Side-chain replacements in a nanobody against a MaoC-like domain

The starting design is a 116-residue nanobody modelled against the strands and adjoining loops of a MaoC-like domain-containing protein from Gammaproteobacteria. All structures and binding effects described here are computed estimates that await experimental confirmation.

Target sequence: MSEQLCGQSDWFTISQEQINQFADVTKDHQYLHVDPERASKTPLGGTIAHGFLYLSLLPHLMLEALLEKIGQVTILNYGVNRLRFITPVRADSSIRLNWAVLSDQKKGEGRLLTIEVIIETQKGGKPAMMAEWLLYIVDE

Starting nanobody: QLQLVESGGGLVQAGGSMRLSCAASGSVRGGFMGWHRQAPGKQRELVAAIVSFVTTYDDSVKGRFTISRDNTKNTVYLQMNSLKVEDTAVYYCARDDLVTDEPPYWGQGTQVTVSS

In silico complex, binder last:
Amino acid sequence: MSEQLCGQSDWFTISQEQINQFADVTKDHQYLHVDPERASKTPLGGTIAHGFLYLSLLPHLMLEALLEKIGQVTILNYGVNRLRFITPVRADSSIRLNWAVLSDQKKGEGRLLTIEVIIETQKGGKPAMMAEWLLYIVDE
Amino acid sequence: QLQLVESGGGLVQAGGSMRLSCAASGSVRGGFMGWHRQAPGKQRELVAAIVSFVTTYDDSVKGRFTISRDNTKNTVYLQMNSLKVEDTAVYYCARDDLVTDEPPYWGQGTQVTVSS
Repeated sequence: MSEQLCGQSDWFTISQEQINQFADVTKDHQYLHVDPERASKTPLGGTIAHGFLYLSLLPHLMLEALLEKIGQVTILNYGVNRLRFITPVRADSSIRLNWAVLSDQKKGEGRLLTIEVIIETQKGGKPAMMAEWLLYIVDE
Repeated sequence: QLQLVESGGGLVQAGGSMRLSCAASGSVRGGFMGWHRQAPGKQRELVAAIVSFVTTYDDSVKGRFTISRDNTKNTVYLQMNSLKVEDTAVYYCARDDLVTDEPPYWGQGTQVTVSS
């Protein structure tokens, strides 16, 4: 039985207010994110979070737990592979991050972690997001 | 194309157990593998799913059903315990490759009948 570094966050609720703030910061005010009345008339039934919003939550949802397992090292955000947004996340609903380290390889003076990340919703079924998150660990 | 063949269905008394198998003609690693069911007069509903290392369950079966996967046999299982009459349905295995735009693959289904 191999031991794999993995974890699961607590449930995190994405409020309409947080969505509106993200829209302001990113200048993406598409009505599906910020206009509840208009969005309610679509098959989605209401506003939804930006995909990039819950992608951007990965550090909040994962890094503390990761650092507890690997030590308090410096990590740089290196990249994302195979990112797909699959099911929408309705405003005021909750997500939960599941993560597992796929590889940990020497790269230059440091190490490159490849981490499978999957964001689920409380409804279950298909996830909201899947990706491989690439983190560079600075040794020294 | 990926082929999915369900087996293991049949007649079982309430309170009993049954294990369904879904043999795939290709890898079951990655993507979405799910068990759906369709009871008479109802729409097909997702019962359990596995995506990579994450499993999810419909509330009506949580704690009673377990989805699992054997990548070496390209097979997905549904272990059903504490069966109830309302679990009676045709059970379908499905594969959705979340990375491509292809429609989901479905098996032909296997009947599960729970008698009182």

Residues are numbered sequentially along each chain, not by an antibody convention. In the binder's CDR2, Phe53 lies across target Asn98, Trp99, Ala100, Glu116 and Ile118. Beside it, Val54 meets target Asn98 and Ile118, Val51 rests on target Pro127 and Met130, and Ser52 hydrogen-bonds to target Glu116. Binder Thr56 touches target Gly124 and hydrogen-bonds to the backbone of Gly125.

The other binder loops converge on target Lys126. Phe32 of CDR1 lies against it and the neighbouring Gly125, Asp96 of CDR3 forms a salt bridge with it, and Leu98 contacts it along with target Ile86 and Pro127. Each round is compared with the current lead, initially this design.

1. The variant combining phenylalanine 53 to proline with leucine 98 to tyrosine is predicted to bind the target worse. Both original side chains make nonpolar contacts, with target Ile118 and Pro127 respectively, among others. The variant cannot be placed reliably on the target, so its contacts are unknown and the loss cannot be divided between the replacements.

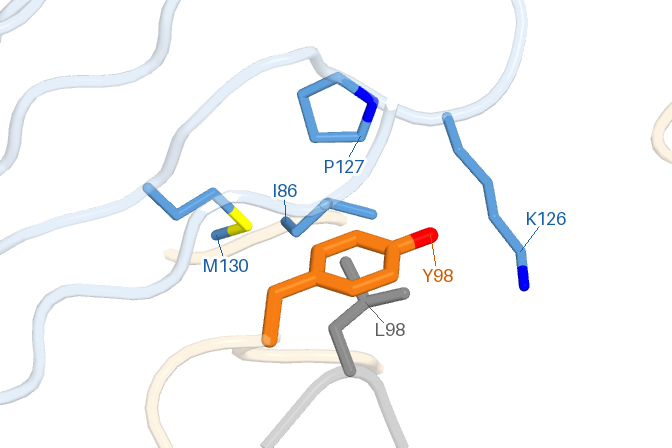
Leucine 98 to tyrosine beside target Ile86, Lys126, Pro127 and Met130, with the old side chain gray, the new one orange and target residues blue. These views use one predicted model apiece and draw its polar contacts as dashes; the text counts only contacts that most of the models share.

2. For phenylalanine 32 to aspartate with phenylalanine 53 to tyrosine, the computed verdict is a setback. One replacement removes the ring lying against target Gly125 and Lys126, and the other adds a hydroxyl to the ring on the strands. No dependable binding geometry emerges to show whether the aspartate could pair with the lysine.

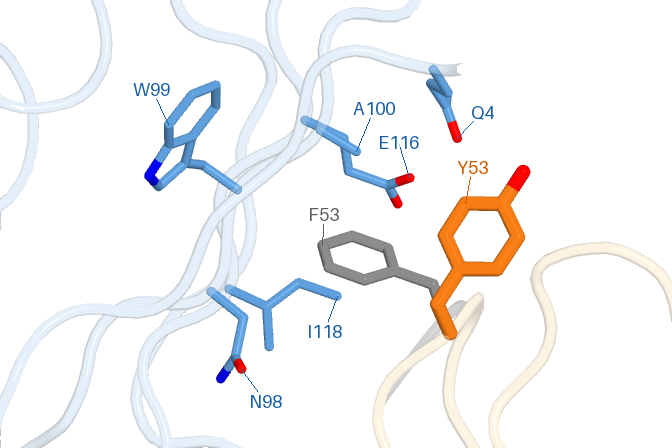
Phenylalanine 53 to tyrosine, superimposed on the earlier pose, near target Asn98, Trp99, Ala100 and Ile118.

3. In terms of binding, serine 52 to lysine, threonine 56 to tyrosine and leucine 98 to tryptophan together are expected to make the binder inferior to the current lead. All three enlarge interface residues, two of which hydrogen-bond to target Glu116 and Gly125. Crowding is plausible, but the modelled complex is too uncertain to demonstrate it.

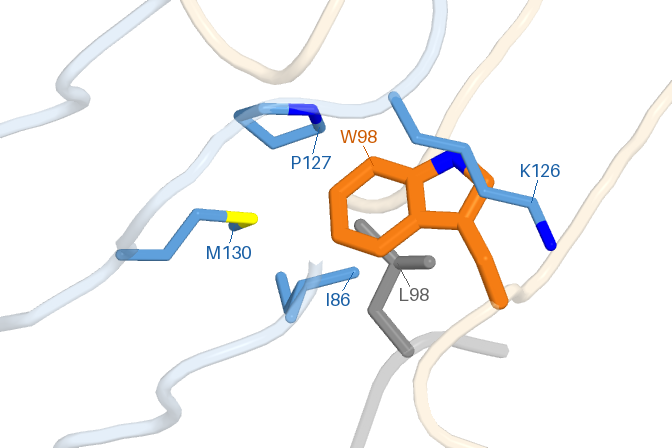
Leucine 98 to tryptophan among target Ile86, Lys126, Pro127 and Met130.

4. Applied to this binder, phenylalanine 53 to asparagine is predicted to be detrimental to binding. A small polar amide takes the place of the ring spanning target Asn98 to Ala100, Glu116 and Ile118, and the nanobody no longer adopts a well-defined position. That broad contact may help to anchor CDR2.

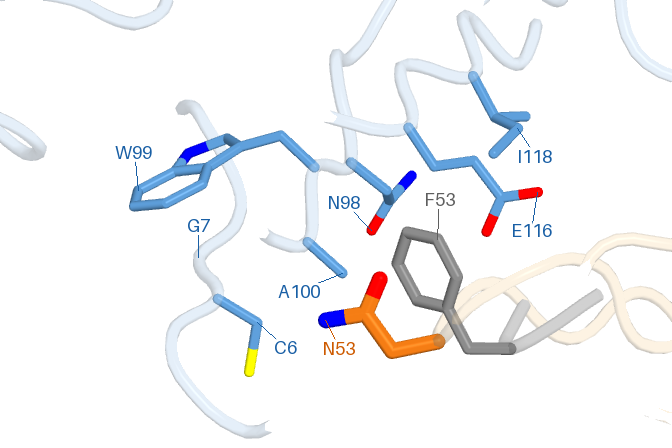
Phenylalanine 53 to asparagine near target Asn98, Trp99, Ala100, Glu116 and Ile118.

5. Consider phenylalanine 53 to tyrosine on its own. It hurts predicted binding, and again the placement is uncertain. Aromatic character alone therefore seems insufficient. The patch around target Ala100 and Ile118 may lack either room or a partner for the hydroxyl, which is costly to strip of water.

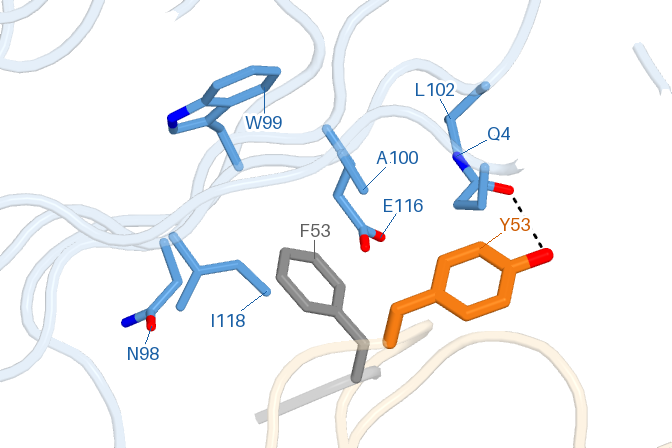
Phenylalanine 53 to tyrosine near target Trp99, Ala100, Leu102, Glu116 and Ile118.

6. The phenylalanine 53 to proline variant is expected to bind less avidly than the current lead. It yields no trustworthy complex, but proline constrains the backbone and could hardly cover the same stretch of target strand. Together with asparagine and tyrosine, it suggests that this position needs a large, flat, wholly nonpolar side chain.

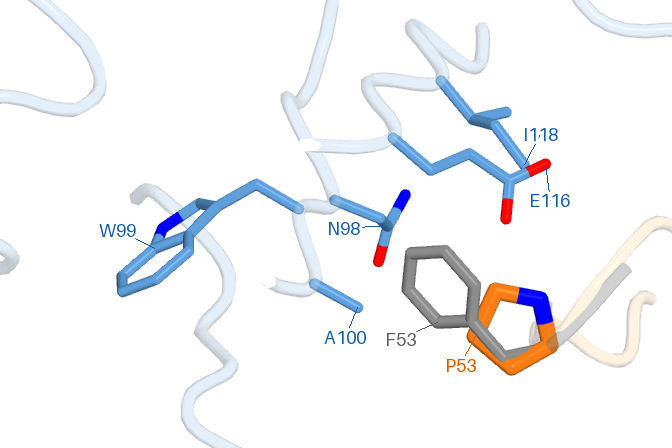
Phenylalanine 53 to proline, superimposed on the earlier pose, with target Asn98, Trp99, Ala100 and Ile118.

7. The serine 52 to arginine variant binds about equally well, according to the prediction. The hydrogen bond to target Glu116 becomes a salt bridge, and the longer side chain also lies against Ile118 and Met130. The cost of ordering and desolvating arginine may offset these gains. Serine is retained.

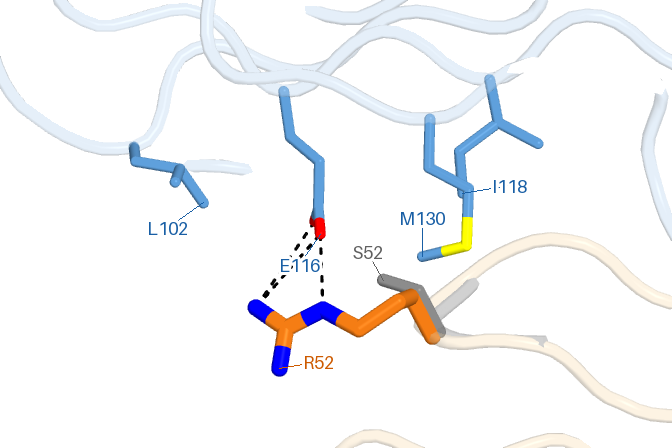
Serine 52 to arginine beside target Leu102, Glu116, Ile118 and Met130.

8. Taken together, serine 52 to asparagine and aspartate 96 to leucine amount to a predicted setback. The first alters the hydrogen-bond partner of target Glu116, and the second removes the charge paired with target Lys126. With no reliable structure for the pair, neither can be singled out, and the starting design remains the current lead.

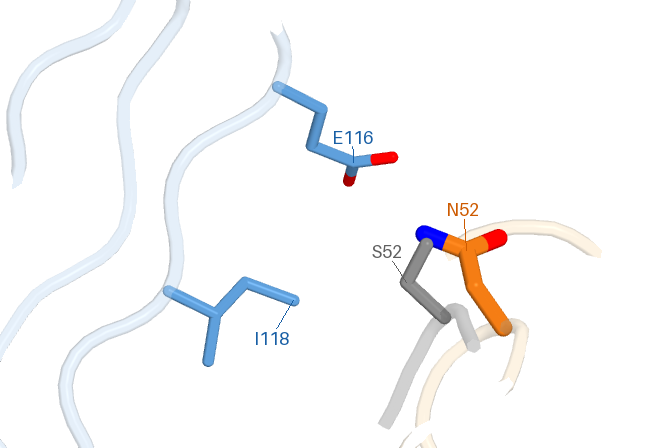
Serine 52 to asparagine, superimposed on the earlier pose, with target Glu116 and Ile118.

9. In terms of modelled binding, phenylalanine 32 to tyrosine with aspartate 96 to tryptophan makes the binder superior to the current lead. Tyr32 keeps the contacts with target Gly125 and Lys126, while Trp96 lies against Lys126 without the former salt bridge. Aromatic rings can accommodate both the hydrocarbon stem and the charge of lysine, although the contacts do not reveal which replacement helps. Both are carried forward.

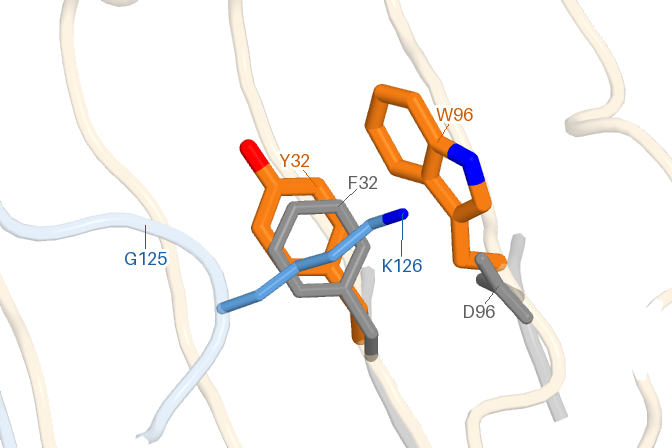
Phenylalanine 32 to tyrosine and aspartate 96 to tryptophan beside target Gly125 and Lys126.

10. Applied to this lead, valine 99 to tyrosine is predicted to be highly beneficial for binding. In CDR3, the valine only grazes target Arg84, whereas the tyrosine lies across Arg82, Leu83, Arg84, Met130 and Ala131. Its backbone hydrogen-bonds to target Arg84, and its side chain to the backbone of Ala131. The gain plausibly comes from covering underused strand surface while satisfying polar groups. Elsewhere, binder Val51 trades target Met130 for Ile118. Tyr99 is kept.

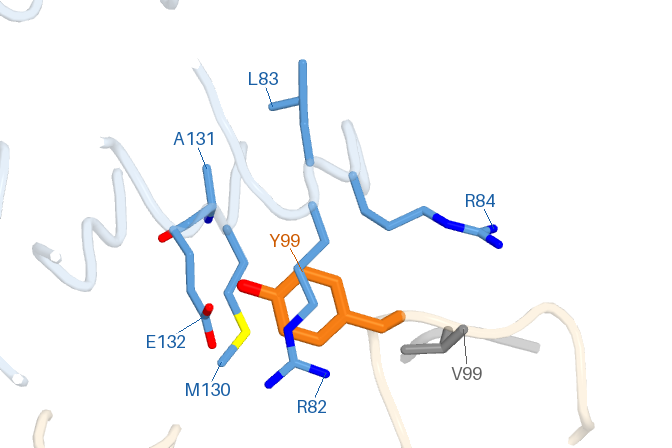
Valine 99 to tyrosine against target Arg82 to Arg84 and Met130 to Glu132.

11. Consider valine 54 to histidine, tyrosine 99 to valine and threonine 100 to aspartate. Together they hurt predicted binding. The nanobody shifts, and its residue 54 leaves target Asn98 and Ile118 for Cys6, Gly7 and Gln8. Binder Val99 loses the tyrosine's hydrogen bonds and merely brushes target Arg82, while Asp100 forms no salt bridge with the nearby arginines. Given round 10, losing the tyrosine probably contributes.

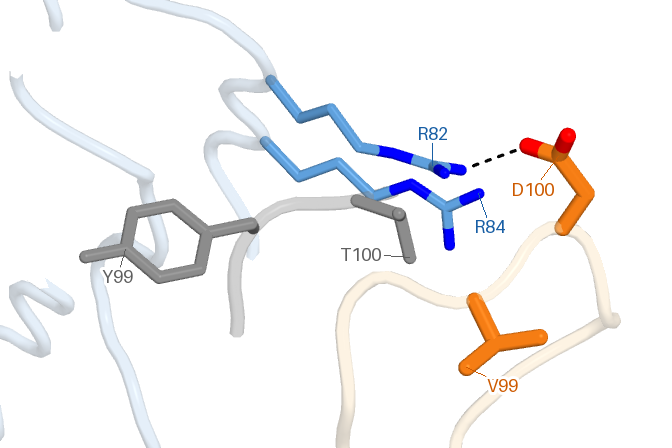
Tyrosine 99 to valine and threonine 100 to aspartate near target Arg82 and Arg84, with the old binder superimposed on the new pose.

12. The tyrosine 32 to phenylalanine variant is expected to bind far less avidly than the current lead. Without its hydroxyl, the ring keeps target Lys126 but loses Gly125, and binder Thr56 loses its contact with target Gly124. This isolates the value of Tyr32 in the current lead, although such modest contact changes do not fully explain so large an effect.

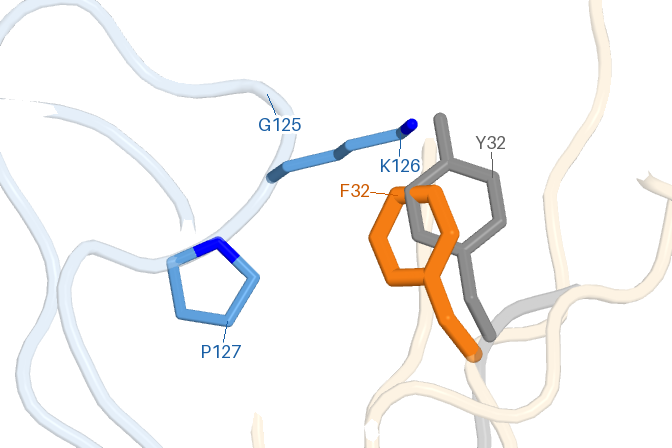
Tyrosine 32 to phenylalanine beside target Gly125, Lys126 and Pro127.

13. The variant carrying serine 52 to arginine, tyrosine 99 to aspartate and threonine 100 to aspartate is predicted to bind far worse. Acidic side chains might seem suited to target Arg82 and Arg84, yet no convincing complex results. Charge apparently cannot substitute for the tyrosine's fit across the strands, though the three effects are not separated.

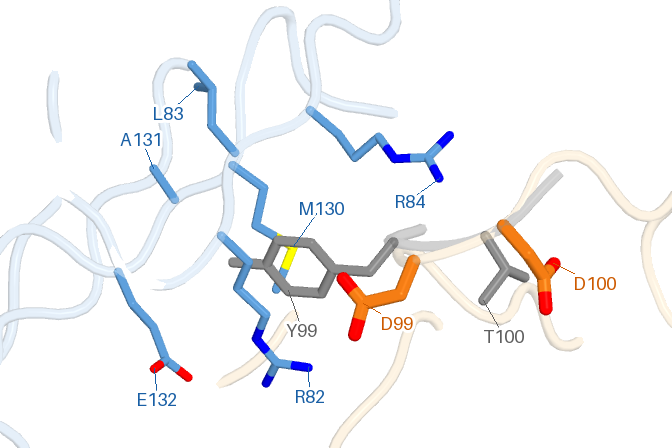
Tyrosine 99 and threonine 100 to aspartate, superimposed on the earlier pose, near target Arg82, Arg84 and Met130.

14. For leucine 98 to tryptophan, the computed verdict is a large setback. The tryptophan retains target Ile86, Pro127 and Met130 but loses Lys126, and the nanobody shifts. Binder Tyr32 parts from target Gly125 and Lys126, and framework Leu46 also loses Gly125. The bulky ring seems to lever the binder off this loop, and new contacts elsewhere do not compensate.

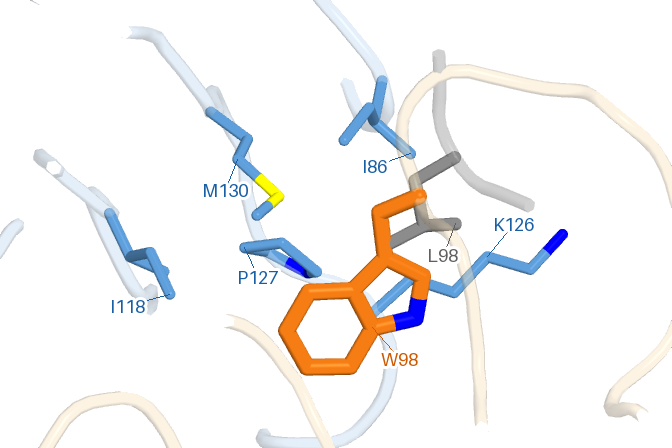
Leucine 98 to tryptophan among target Ile86, Ile118, Lys126, Pro127 and Met130.

15. In terms of predicted binding, serine 52 to arginine with tyrosine 99 to leucine leaves the binder far inferior to the current lead. Arg52 forms salt bridges with target Glu116 and Glu132 but approaches the like charge of Arg82. Leu99 keeps its contact and backbone hydrogen bond with target Arg84 and loses the tyrosine's other partners. Since arginine alone is neutral in round 7, the leucine is the likelier cause, although that comparison involves an earlier lead.

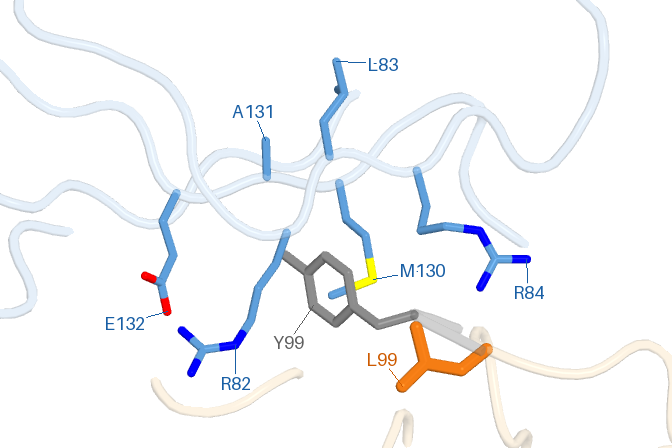
Tyrosine 99 to leucine against target Arg82 to Arg84 and Met130 to Glu132.

16. Applied together, arginine 29 to lysine, threonine 55 to isoleucine and tryptophan 96 to glutamate are predicted to benefit binding. Binder positions 29 and 55 have no persistent target contact before or after, while Glu96 exchanges the tryptophan's packing for a salt bridge with target Lys126. This charge pair is the most visible explanation, but indirect effects of the other replacements cannot be excluded. All three are carried forward.

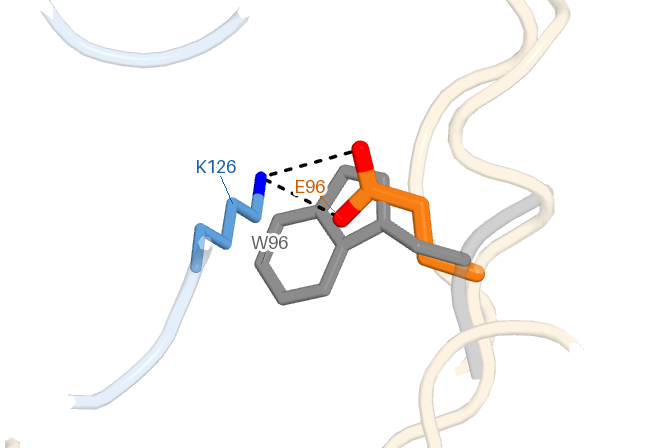
Tryptophan 96 to glutamate beside target Lys126.

17. Consider valine 51 to methionine. It weakens predicted binding. Valine touches target Ile118, Pro127 and Met130, whereas methionine keeps only Pro127. Binder Thr56 also loses target Gly124 and its hydrogen bond to Gly125, suggesting that a compact, branched side chain seats CDR2 better than a long, flexible one.

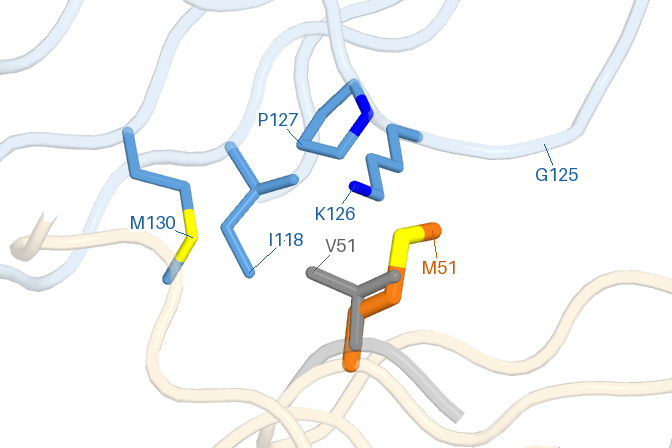
Valine 51 to methionine near target Ile118, Gly125, Pro127 and Met130.

18. The variant pairing serine 52 to glycine with leucine 98 to proline is expected to bind far less avidly than the current lead. Glycine gives up the hydrogen bond to target Glu116, and proline retains target Met130 but loses Ile86, Lys126 and Pro127. Binder Val51 and Thr56 also lose packing. Either replacement could disturb its loop, and their shares are unresolved.

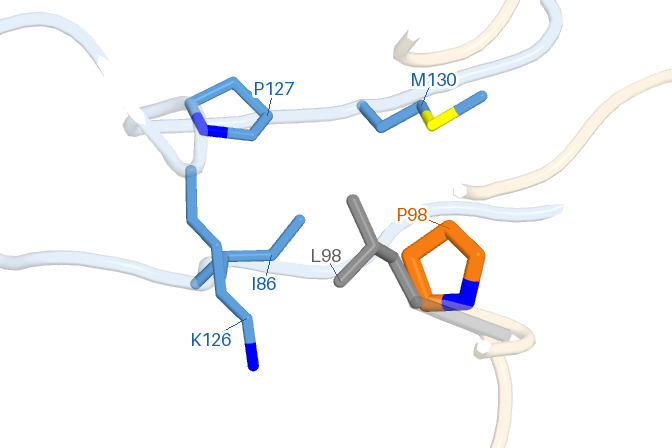
Leucine 98 to proline among target Ile86, Lys126, Pro127 and Met130.

The best design overall comes from round 16 and differs from the start by Lys29, Tyr32, Ile55, Glu96 and Tyr99. It is predicted to bind far better than the starting nanobody, through a confidently modelled interface that also includes a salt bridge between binder Asp101 and target Arg84.

Final nanobody: QLQLVESGGGLVQAGGSMRLSCAASGSVKGGYMGWHRQAPGKQRELVAAIVSFVITYDDSVKGRFTISRDNTKNTVYLQMNSLKVEDTAVYYCAREDLYTDEPPYWGQGTQVTVSS

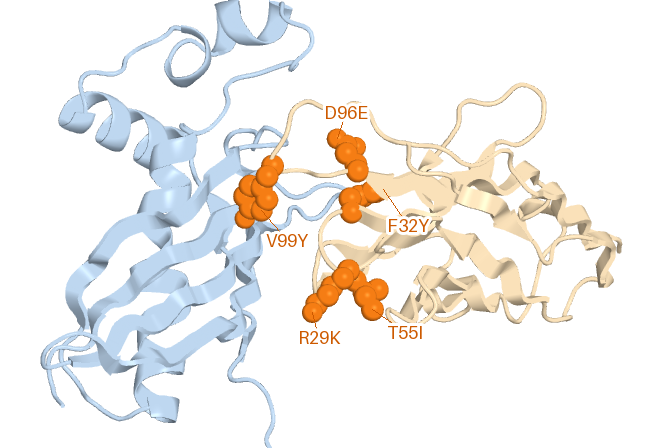
The final complex, with the target pale blue, the binder pale orange and side chains that differ from the start as orange spheres.

Against this target, the predictions favor two aromatic anchors on the strands: a phenylalanine at binder position 53 over target Ala100 and Ile118, and a tyrosine at binder position 99 that spans target Arg82 to Arg84 and hydrogen-bonds to Ala131. Around target Lys126 and Pro127, they favor tyrosine at binder position 32 and modestly sized aliphatic residues, valine at 51 and leucine at 98. Glutamate at binder position 96 complements the lysine, although its contribution is never isolated. Binder Ser52 and Thr56 supply hydrogen bonds, and arginine at 52 brings no predicted advantage.

The predictions argue against polar groups or proline at binder position 53, added bulk at 51 or 98, loss of the hydroxyl at 32, and smaller residues at 99. Close fit appears to matter more here than size or additional charge pairs, and even one hydroxyl is favored at position 32 yet disfavored at 53.